# Nanobody mutations at the RNA-binding domain of Rho

The target was the RNA-binding domain of transcription termination factor Rho from Borreliella burgdorferi.

Target sequence: DVLFTGVLDVLSDGYGFLRTASNSYLSGGNDVYVSPSQIRLFNLRTGDILYGQIRSPRDGERFFAMVKIKSINDQD

Starting nanobody (numbered sequentially, not by an antibody scheme): QLQLVESGGGLVQPGGSLRLSCAASGFDFSSYFMAWVRQPHGKGLEYIATISEDGSSIYYSDSVKGRFTISRDNAKNTLYLQMNSLKPEDTAMYYCARLDFDDDGQTLYKGQGTQVTVSS

Modelled complex:
């Protein structure tokens, strides 16, 4: 698994994407998917800075995905 | 009742151009990420271009970047792929696809496809 930091953009359907941070480059794509459950569970908002573990796309998926959030805005 | 109907494929010489279209129906087109994926004969599916709901985010594979352009017209429920500088390696079945996002991950729904063959 890969550690990644990015800025969250929550879309109207309740899922989101982390914008690629300048200090991290992902092959094949720039953004990381964040699920609706993660957003609800941690009360995440557009603009939050997330640090955590990401995984590569599974069969049929397009984007890397957040697996485990380790900090939000530098708080555990 | 979701339907994705691709058109515009065909036989073209190397260096040529094609424009693919996809007519979407049975869902709220403007609410979904859309993609073009392709499958060369005997190989797996490859995402080549992805576009967000309003077109504000666009992603290309390295193999087509600079040559292909994805676009959408939400008023007409239509997805497009402009393919320039075509190479024999671009020969594949091309599929219009809707990409769903949920807690279980990312799910691809593709149409029946249109064949693109690049050959001299």
């Amino acid at each position: 698994d890969v550690l990644f930091t990015g800025v969250l953009d929550v879309l109207s359907d309740g899922y989101g994407f982390l914008r690629t941070a300048s200090n991290s480059y992902l092959s094949g794509g720039n953004d990381v998917y964040v699920s609706p459950s993660q957003i609800r569970l941690f009360n995440l908002r557009t603009g939050d800075i997330l640090y955590g573990q990401i995984r590569s796309p599974r069969d049929g998926e397009r984007f890397f995905a957040m697996v485990k959030i380790k900090s939000i805005n530098d708080q555990d | 009742q979701l339907q994705l109907v691709e058109s515009g494929g065909g036989l073209v010489q190397p260096g040529g151009s094609l424009r693919l279209s996809c007519a979407a129906s049975g869902f709220d087109f403007s609410s979904y990420f859309m993609a073009w994926v392709r499958q060369p004969h005997g190989k797996g599916l490859e995402y080549i271009a992805t576009i967000s709901e309003d077109g504000s985010s666009i992603y290309y594979s390295d193999s087509v970047k600079g040559r292909f352009t994805i676009s959408r017209d939400n008023a007409k429920n239509t997805l497009y792929l402009q393919m320039n500088s075509l190479k024999p390696e671009d020969t594949a079945m091309y599929y219009c696809a809707r990409l769903d996002f949920d807690d279980d991950g990312q799910t691809l729904y593709k149409g029946q496809g249109t064949q693109v063959t690049v050959s001299s």

Every structure and effect on binding described here was predicted by computation rather than measured.

## The target's Tyr15, Arg19 and Tyr33 surface

Trial 1 introduced Ser52→Asp, Glu53→Gln and Leu108→Phe into the starting binder. Ser52 had no persistent target contact, Glu53 hydrogen-bonded to target Tyr15 near the like charge of target Asp13, and Leu108 grazed target Gly60. The combination was predicted to diminish binding and was dropped.

Gln53 only brushed target Asp13 and Tyr15. Phe108 packed against target Gly60 and binder Asp103 against target Pro36, but binder Tyr47 lost its packing on Gly60, and binder Gln106 lost its backbone hydrogen bond to target Glu61. These losses may have outweighed any relief of charge repulsion.

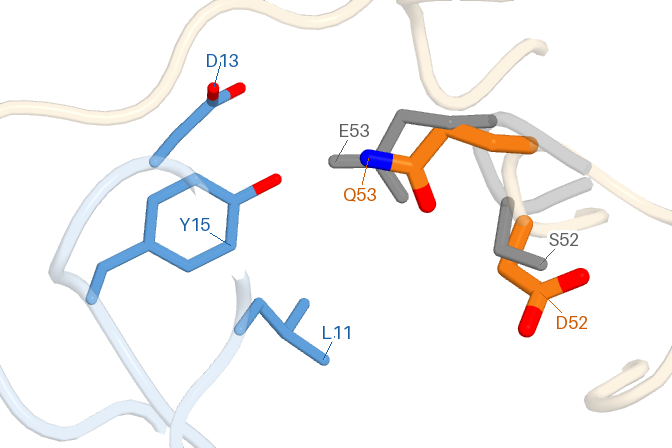
Binder Glu53→Gln and Ser52→Asp near target Leu11, Asp13 and Tyr15, with old side chains in gray, new ones in orange and target residues in blue. Each close-up shows one of several predicted models, with close polar atoms joined by dashes; a bond that most other predictions lack is treated as absent in the text.

Trial 2 made the binder mutations Leu99→Tyr, Asp102→Tyr and Gln106→Trp. Leu99 rested against target Arg62, and the Asp102 backbone hydrogen-bonded to target Tyr33. Gln106 lay against target Glu61 and Phe63 and hydrogen-bonded to the backbone of Arg62 and Phe63. The modelled interaction became far weaker, and the binder could not be placed reliably. Three bulky aromatics may have crowded the interface, and tryptophan could not reproduce the bonding pattern of a glutamine amide.

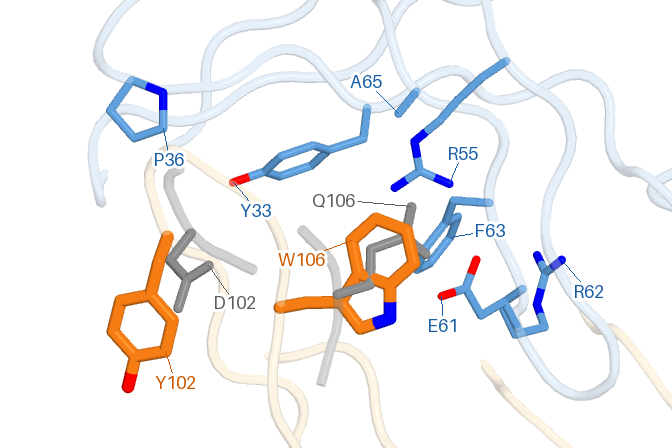
Binder Gln106→Trp and Asp102→Tyr with target Tyr33, Pro36 and Glu61 to Phe63.

Trial 3 combined Ser57→Arg, Ile58→Lys and Asp102→Ser in the binder. Ser57 grazed target Arg19, Ile58 had no lasting contact, and Asp102 bonded to target Tyr33 through its backbone. These mutations were predicted to boost binding, and the design became the running best.

Arg57 formed a salt bridge with target Asp9 and packed against Arg19 despite their like charges. Lys58 found no partner, and Ser102 kept the backbone bond. Arginine's longer reach may have helped, although its contribution was not isolated.

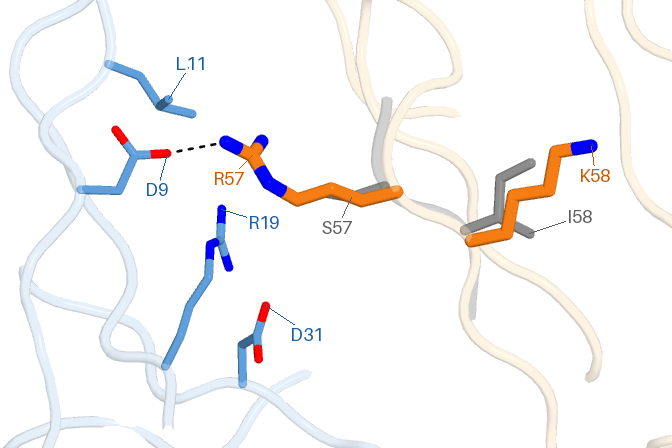
Binder Ser57→Arg and Ile58→Lys with target Asp9, Leu11, Arg19 and Asp31.

## The target's Arg58 to Phe63 loop and the interface rim

Trial 4 tested binder Thr50→Trp, Ser102→Phe and Asp104→Glu. Thr50 hydrogen-bonded to and packed against target Arg62, while the backbones of Ser102 and Asp104 bonded to target Tyr33 and Arg58, respectively. Predicted binding diminished sharply, and the mutations were discarded. No dependable arrangement of the complex emerged. One possible cause was that tryptophan did not fit where the small, polar threonine had met Arg62.

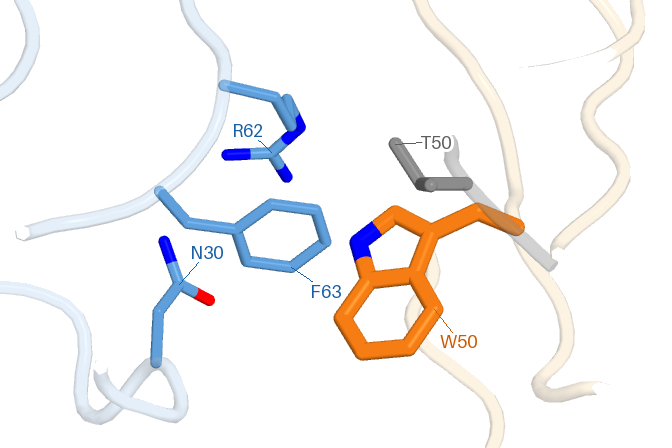
Binder Thr50→Trp with target Asn30, Arg62 and Phe63.

Trial 5 made Asp28→Thr, Glu53→Pro and Ser102→Asp in the binder. Asp28 had no regular target partner, Glu53 hydrogen-bonded to target Tyr15, and Ser102 held the backbone bond to target Tyr33. The modelled interaction was about as strong as before, so the running best stood.

Thr28 and Pro53 made no lasting contacts, while Asp102 kept the backbone bond. Binder Arg57 gained a hydrogen bond to the backbone of target Gly28, and binder Tyr59 packed against target Gly29, but binder Thr50 lost its packing on target Arg62. Gains and losses may have cancelled.

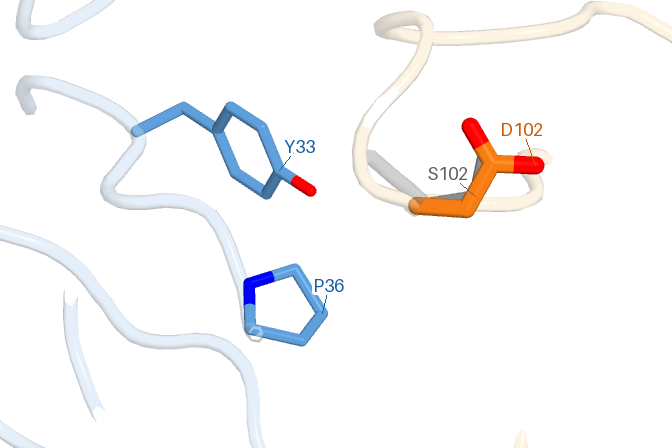
Binder Ser102→Asp with target Tyr33 and Pro36.

Trial 6 brought together binder Glu53→Gln, Asp104→Glu and Leu108→Phe. Glu53 bonded to target Tyr15, the Asp104 backbone bonded to target Arg58, and Leu108 lightly touched target Gly60. The modelled interaction got slightly stronger, and all three mutations were carried forward.

This time Gln53 kept the Tyr15 bond, and Phe108 again packed against Gly60, while Glu104 had no persistent contact. Binder Gln106 gained packing on target Tyr33 and lost its backbone bond to target Glu61. A neutral hydrogen-bonding group near target Asp13 and fuller packing on Gly60 were plausible benefits. However, Gln53 and Phe108 had also appeared in trial 1, so any benefit seemed to depend on the surrounding sequence.

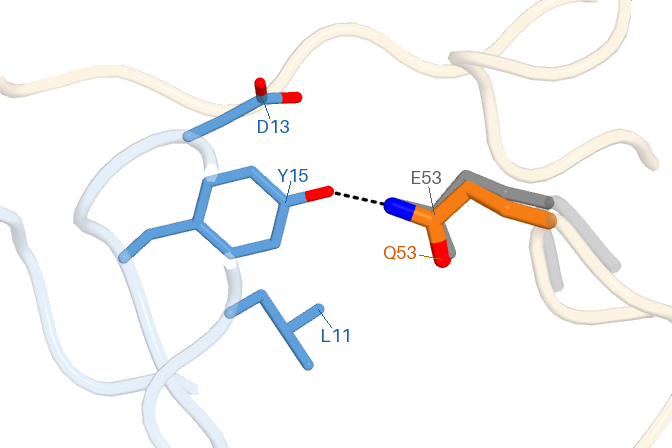
Binder Glu53→Gln with target Leu11, Asp13 and Tyr15.

Trial 7 introduced Asp28→Thr and Thr107→Ser at binder positions that did not consistently touch the target. Predicted binding was essentially unchanged, and neither mutation was kept. Binder Tyr59 gained packing against target Gly29, but neither new residue engaged the target, which probably explained the lack of effect.

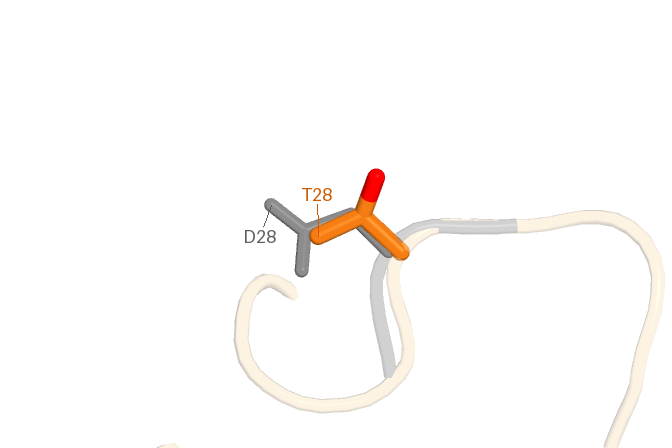
Binder Asp28→Thr, with no target residue close enough to be drawn.

Trial 8 paired binder Ser102→Met with Gly105→Arg. Ser102 made its backbone bond to target Tyr33, and Gly105 skimmed target Tyr33 and Glu61. The modelled interaction stayed about level, leaving the running best in place.

Met102 preserved the bond, as expected for a contact made by the main chain, and Arg105 only grazed target Arg58 and Glu61. Binder Arg57 packed against target Asp9 and regained a salt bridge to it, and binder Thr50 met target Phe63. These gains were perhaps offset as binder Gln106 and Phe108 lost their packing on target Tyr33 and Gly60, respectively.

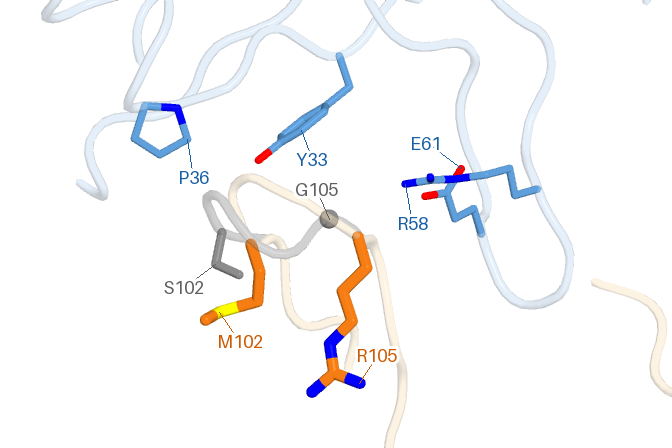
Binder Ser102→Met and Gly105→Arg with target Tyr33, Pro36, Arg58 and Glu61.

## The aromatic patch around target Phe63 and the Pro36 to Arg40 helix

Trial 9 made the binder mutations Gln53→Val, Tyr59→Gln and Gln106→Lys. Gln53 bonded to target Tyr15. Tyr59 hydrogen-bonded to target Arg19 and Asp31 and lay against Asp31 and Phe63, while Gln106 held the target backbone at Arg62 and Phe63. The set was predicted to diminish binding greatly, and the binder's position became uncertain. Valine had no hydrogen-bonding side chain, glutamine lacked tyrosine's ring, and the lysine side chain could donate but not accept hydrogen bonds. Any of these could have contributed.

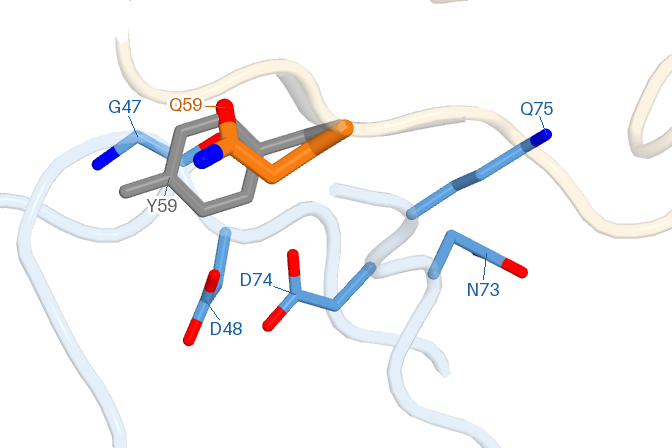
Binder Tyr59→Gln, with the old binder laid onto the new pose, near target Gly47, Asp48 and Asn73 to Gln75.

Trial 10 tested binder Arg57→Gln, Asp103→Thr and Gln106→Asn. Arg57 lay against target Arg19, and Gln106 bonded to the target's loop backbone. Asp103 packed against target Pro36 and Ser37, hydrogen-bonded to the backbone and side chain of Ser37, and formed a salt bridge with target Arg40. The modelled interaction got much weaker, with no trustworthy structure to inspect. Threonine removed the charge facing Arg40, and asparagine, one methylene shorter than glutamine, may have fallen short of the loop.

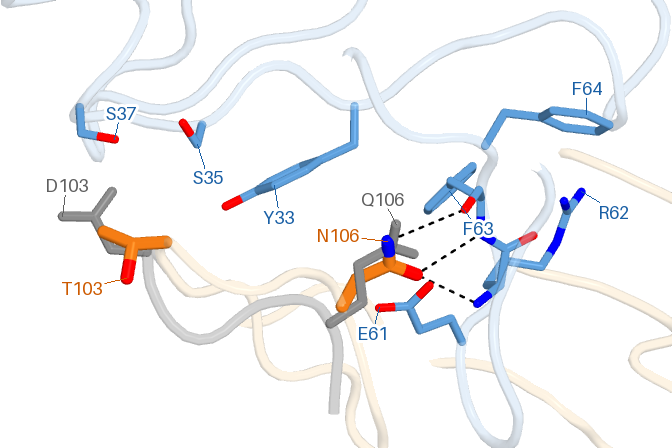
Binder Gln106→Asn and Asp103→Thr with target Tyr33, Ser35, Ser37 and Glu61 to Phe64.

Trial 11 combined binder Gln53→His, Phe101→Val and Gln106→Met. Gln53 bonded to target Tyr15, Phe101 nestled among target Tyr15, Phe17, Tyr33 and Phe63, and Gln106 held the adjacent target loop. Predicted binding diminished steeply, and the new contacts could not be resolved. Valine was probably too small to fill the aromatic patch, and methionine lacked the amide of Gln106, but the trial did not separate these effects.

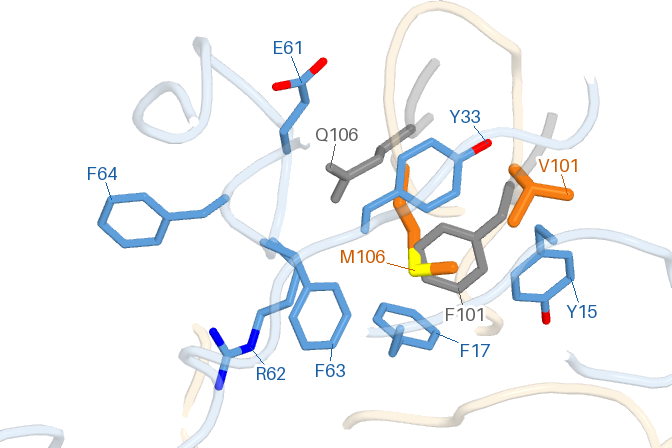
Binder Gln106→Met and Phe101→Val with target Tyr15, Phe17, Tyr33 and Glu61 to Phe64.

Trial 12 introduced binder Arg57→Asp, Ser102→Lys and Asp103→Asn. Arg57 sat against the like-charged target Arg19, Ser102 bonded to target Tyr33, and Asp103 engaged target Pro36, Ser37 and Arg40. The modelled interaction hardly changed in strength, and the running best was retained.

Asp57 formed a salt bridge with Arg19, Lys102 packed against target Asp13 and Tyr15, and Asn103 lost hold of the helix. The backbone of binder Phe101 took over the bond to Tyr33, while binder Glu104 bonded to target Ser35 and packed against Pro36. These new contacts apparently compensated for those of Asp103.

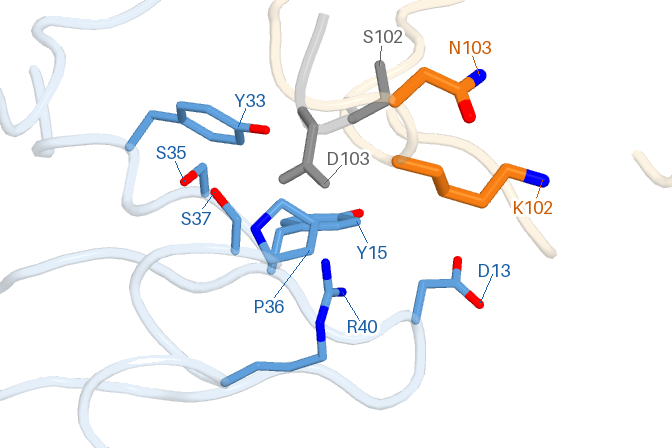
Binder Asp103→Asn and Ser102→Lys with target Asp13, Tyr15, Tyr33, Ser35 to Ser37 and Arg40.

Trial 13 made Thr50→Gln, Phe101→Val and Asp103→Leu in the binder. Thr50 hydrogen-bonded to target Arg62, Phe101 filled the target's aromatic patch, and Asp103 bonded to target Ser37 and Arg40. The mutations were predicted to diminish binding severely and left no well-defined complex. Likely contributors were the missing ring at position 101 and a nonpolar leucine facing the polar start of the helix.

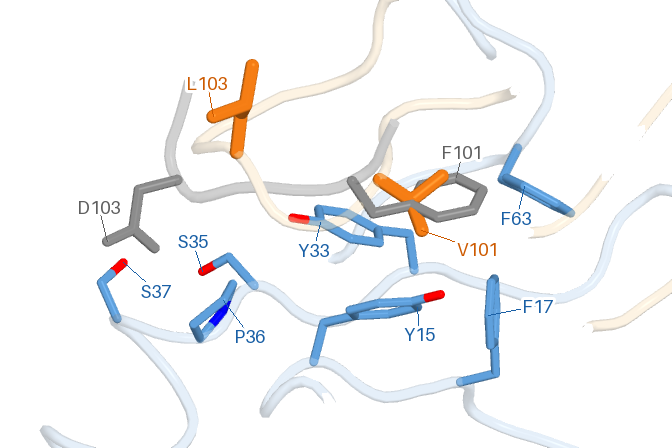
Binder Phe101→Val and Asp103→Leu with target Tyr15, Phe17, Tyr33, Ser35 to Ser37 and Phe63.

Trial 14 combined binder Thr50→Gln and Asp103→Leu with Gln106→Asn. The old residues bonded, respectively, to the target's Arg62, its helix, and its backbone at Arg62 and Phe63. The modelled interaction again became far weaker, with the binder's placement unreliable. Binder Phe101 was intact here, suggesting that its aromatic packing could not make up for changes to all three polar residues.

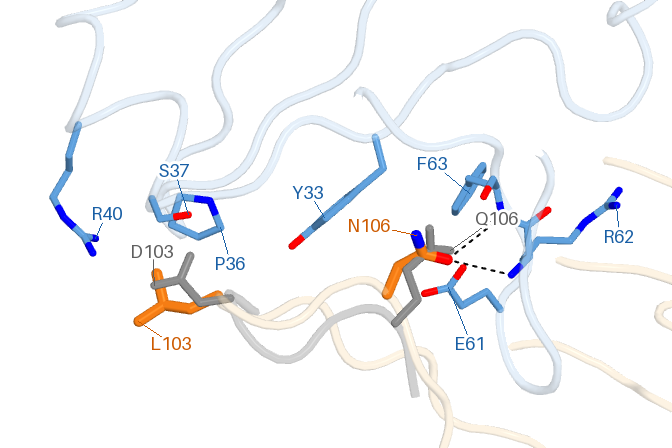
Binder Gln106→Asn and Asp103→Leu with target Tyr33, Pro36, Ser37, Arg40 and Glu61 to Phe63.

## The binder's CDR2 and CDR3 loops at the interface edge

Trial 15 paired binder Gln53→Pro with Ser102→Asp. Gln53 hydrogen-bonded to target Tyr15, and the Ser102 backbone to target Tyr33. Predicted binding remained about the same, and the pair was not adopted.

Pro53 lost its bond, whereas Asp102 kept the one to Tyr33. Binder Phe33, Thr50 and Ser56 gained packing against target Tyr15, Phe63 and Tyr25, respectively, while binder Asp103 and Gln106 lost packing on target Pro36 and Tyr33. As in trial 5, the Tyr15 hydrogen bond appeared replaceable.

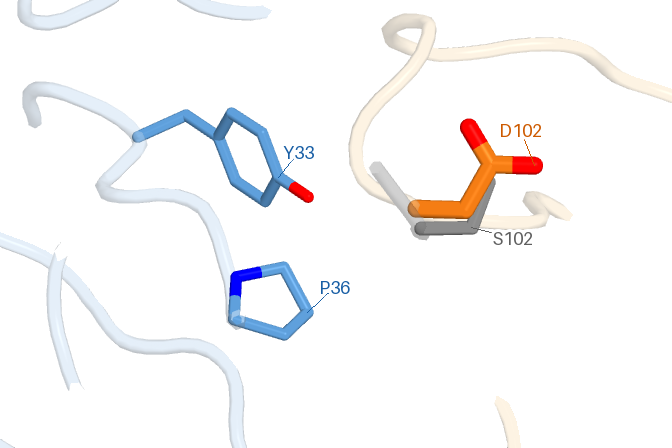
Binder Ser102→Asp beside target Tyr33 and Pro36.

Trial 16 introduced binder Ser52→Asp and Asp100→Thr, at positions without persistent target contacts. The pair was predicted to boost binding and became part of the running best. Neither new residue engaged the target, so the contacts did not explain the gain. An effect on loop shape or charge distribution was possible, but neither mutation was tested alone.

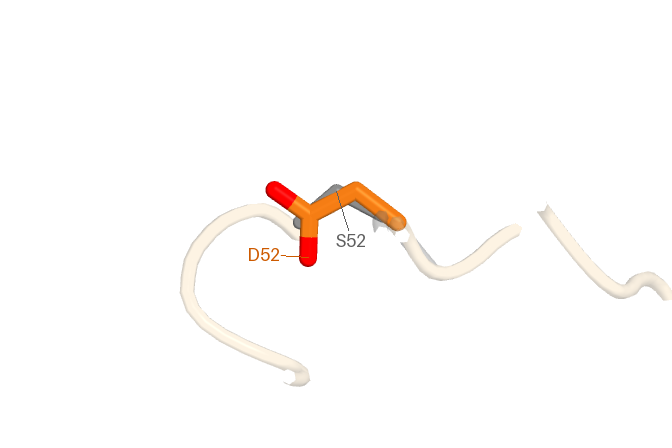
Binder Ser52→Asp, with no target residue near enough to be drawn.

## The whole interface

The best design overall came from trial 16 and carried Ser52→Asp, Glu53→Gln, Ser57→Arg, Ile58→Lys, Asp100→Thr, Asp102→Ser, Asp104→Glu and Leu108→Phe. Its interface was predicted with confidence, and its modelled interaction was far stronger than that of the starting nanobody.

Final sequence: QLQLVESGGGLVQPGGSLRLSCAASGFDFSSYFMAWVRQPHGKGLEYIATIDQDGSRKYYSDSVKGRFTISRDNAKNTLYLQMNSLKPEDTAMYYCARLTFSDEGQTFYKGQGTQVTVSS

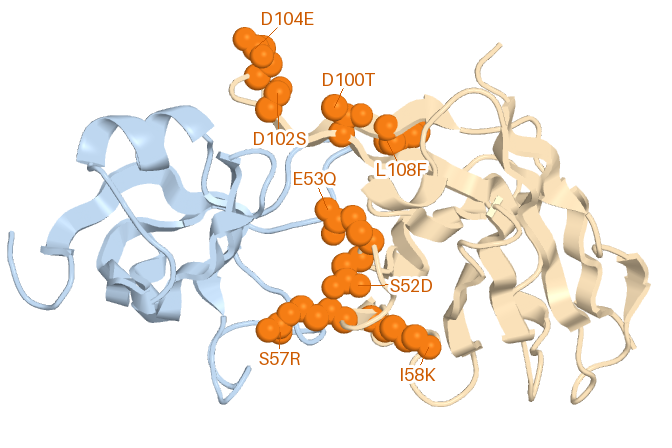
The whole final complex, with the target in pale blue, the binder in pale orange and side chains that differ from the start as orange spheres.

The predictions favored a binder that kept its central contacts and varied their surroundings. Aromatic side chains carried much of the packing: binder Phe101 against target Tyr15, Phe17, Tyr33 and Phe63, and binder Tyr59 against Phe63, with hydrogen bonds to target Arg19 and Asp31. Binder Phe33 and Tyr47, never mutated, covered target Leu11, Phe17 and the Gly60 to Phe63 loop.

The favored polar binder residues were glutamine at 106 for the target's loop backbone, a small hydroxyl-bearing threonine at 50 for target Arg62, and aspartate at 103 for target Ser37 and Arg40, although asparagine was tolerated there alongside other mutations. Binder positions 53 and 57 accepted varied chemistry, and 102 accepted several nonaromatic side chains.

The predictions argued against replacing binder Gln106, removing the rings at 59 or 101, placing leucine or threonine at 103, enlarging Thr50, or adding aromatics at 99 or 102. Each of these cautions rested on combined mutations, so the cost of any single one remained uncertain.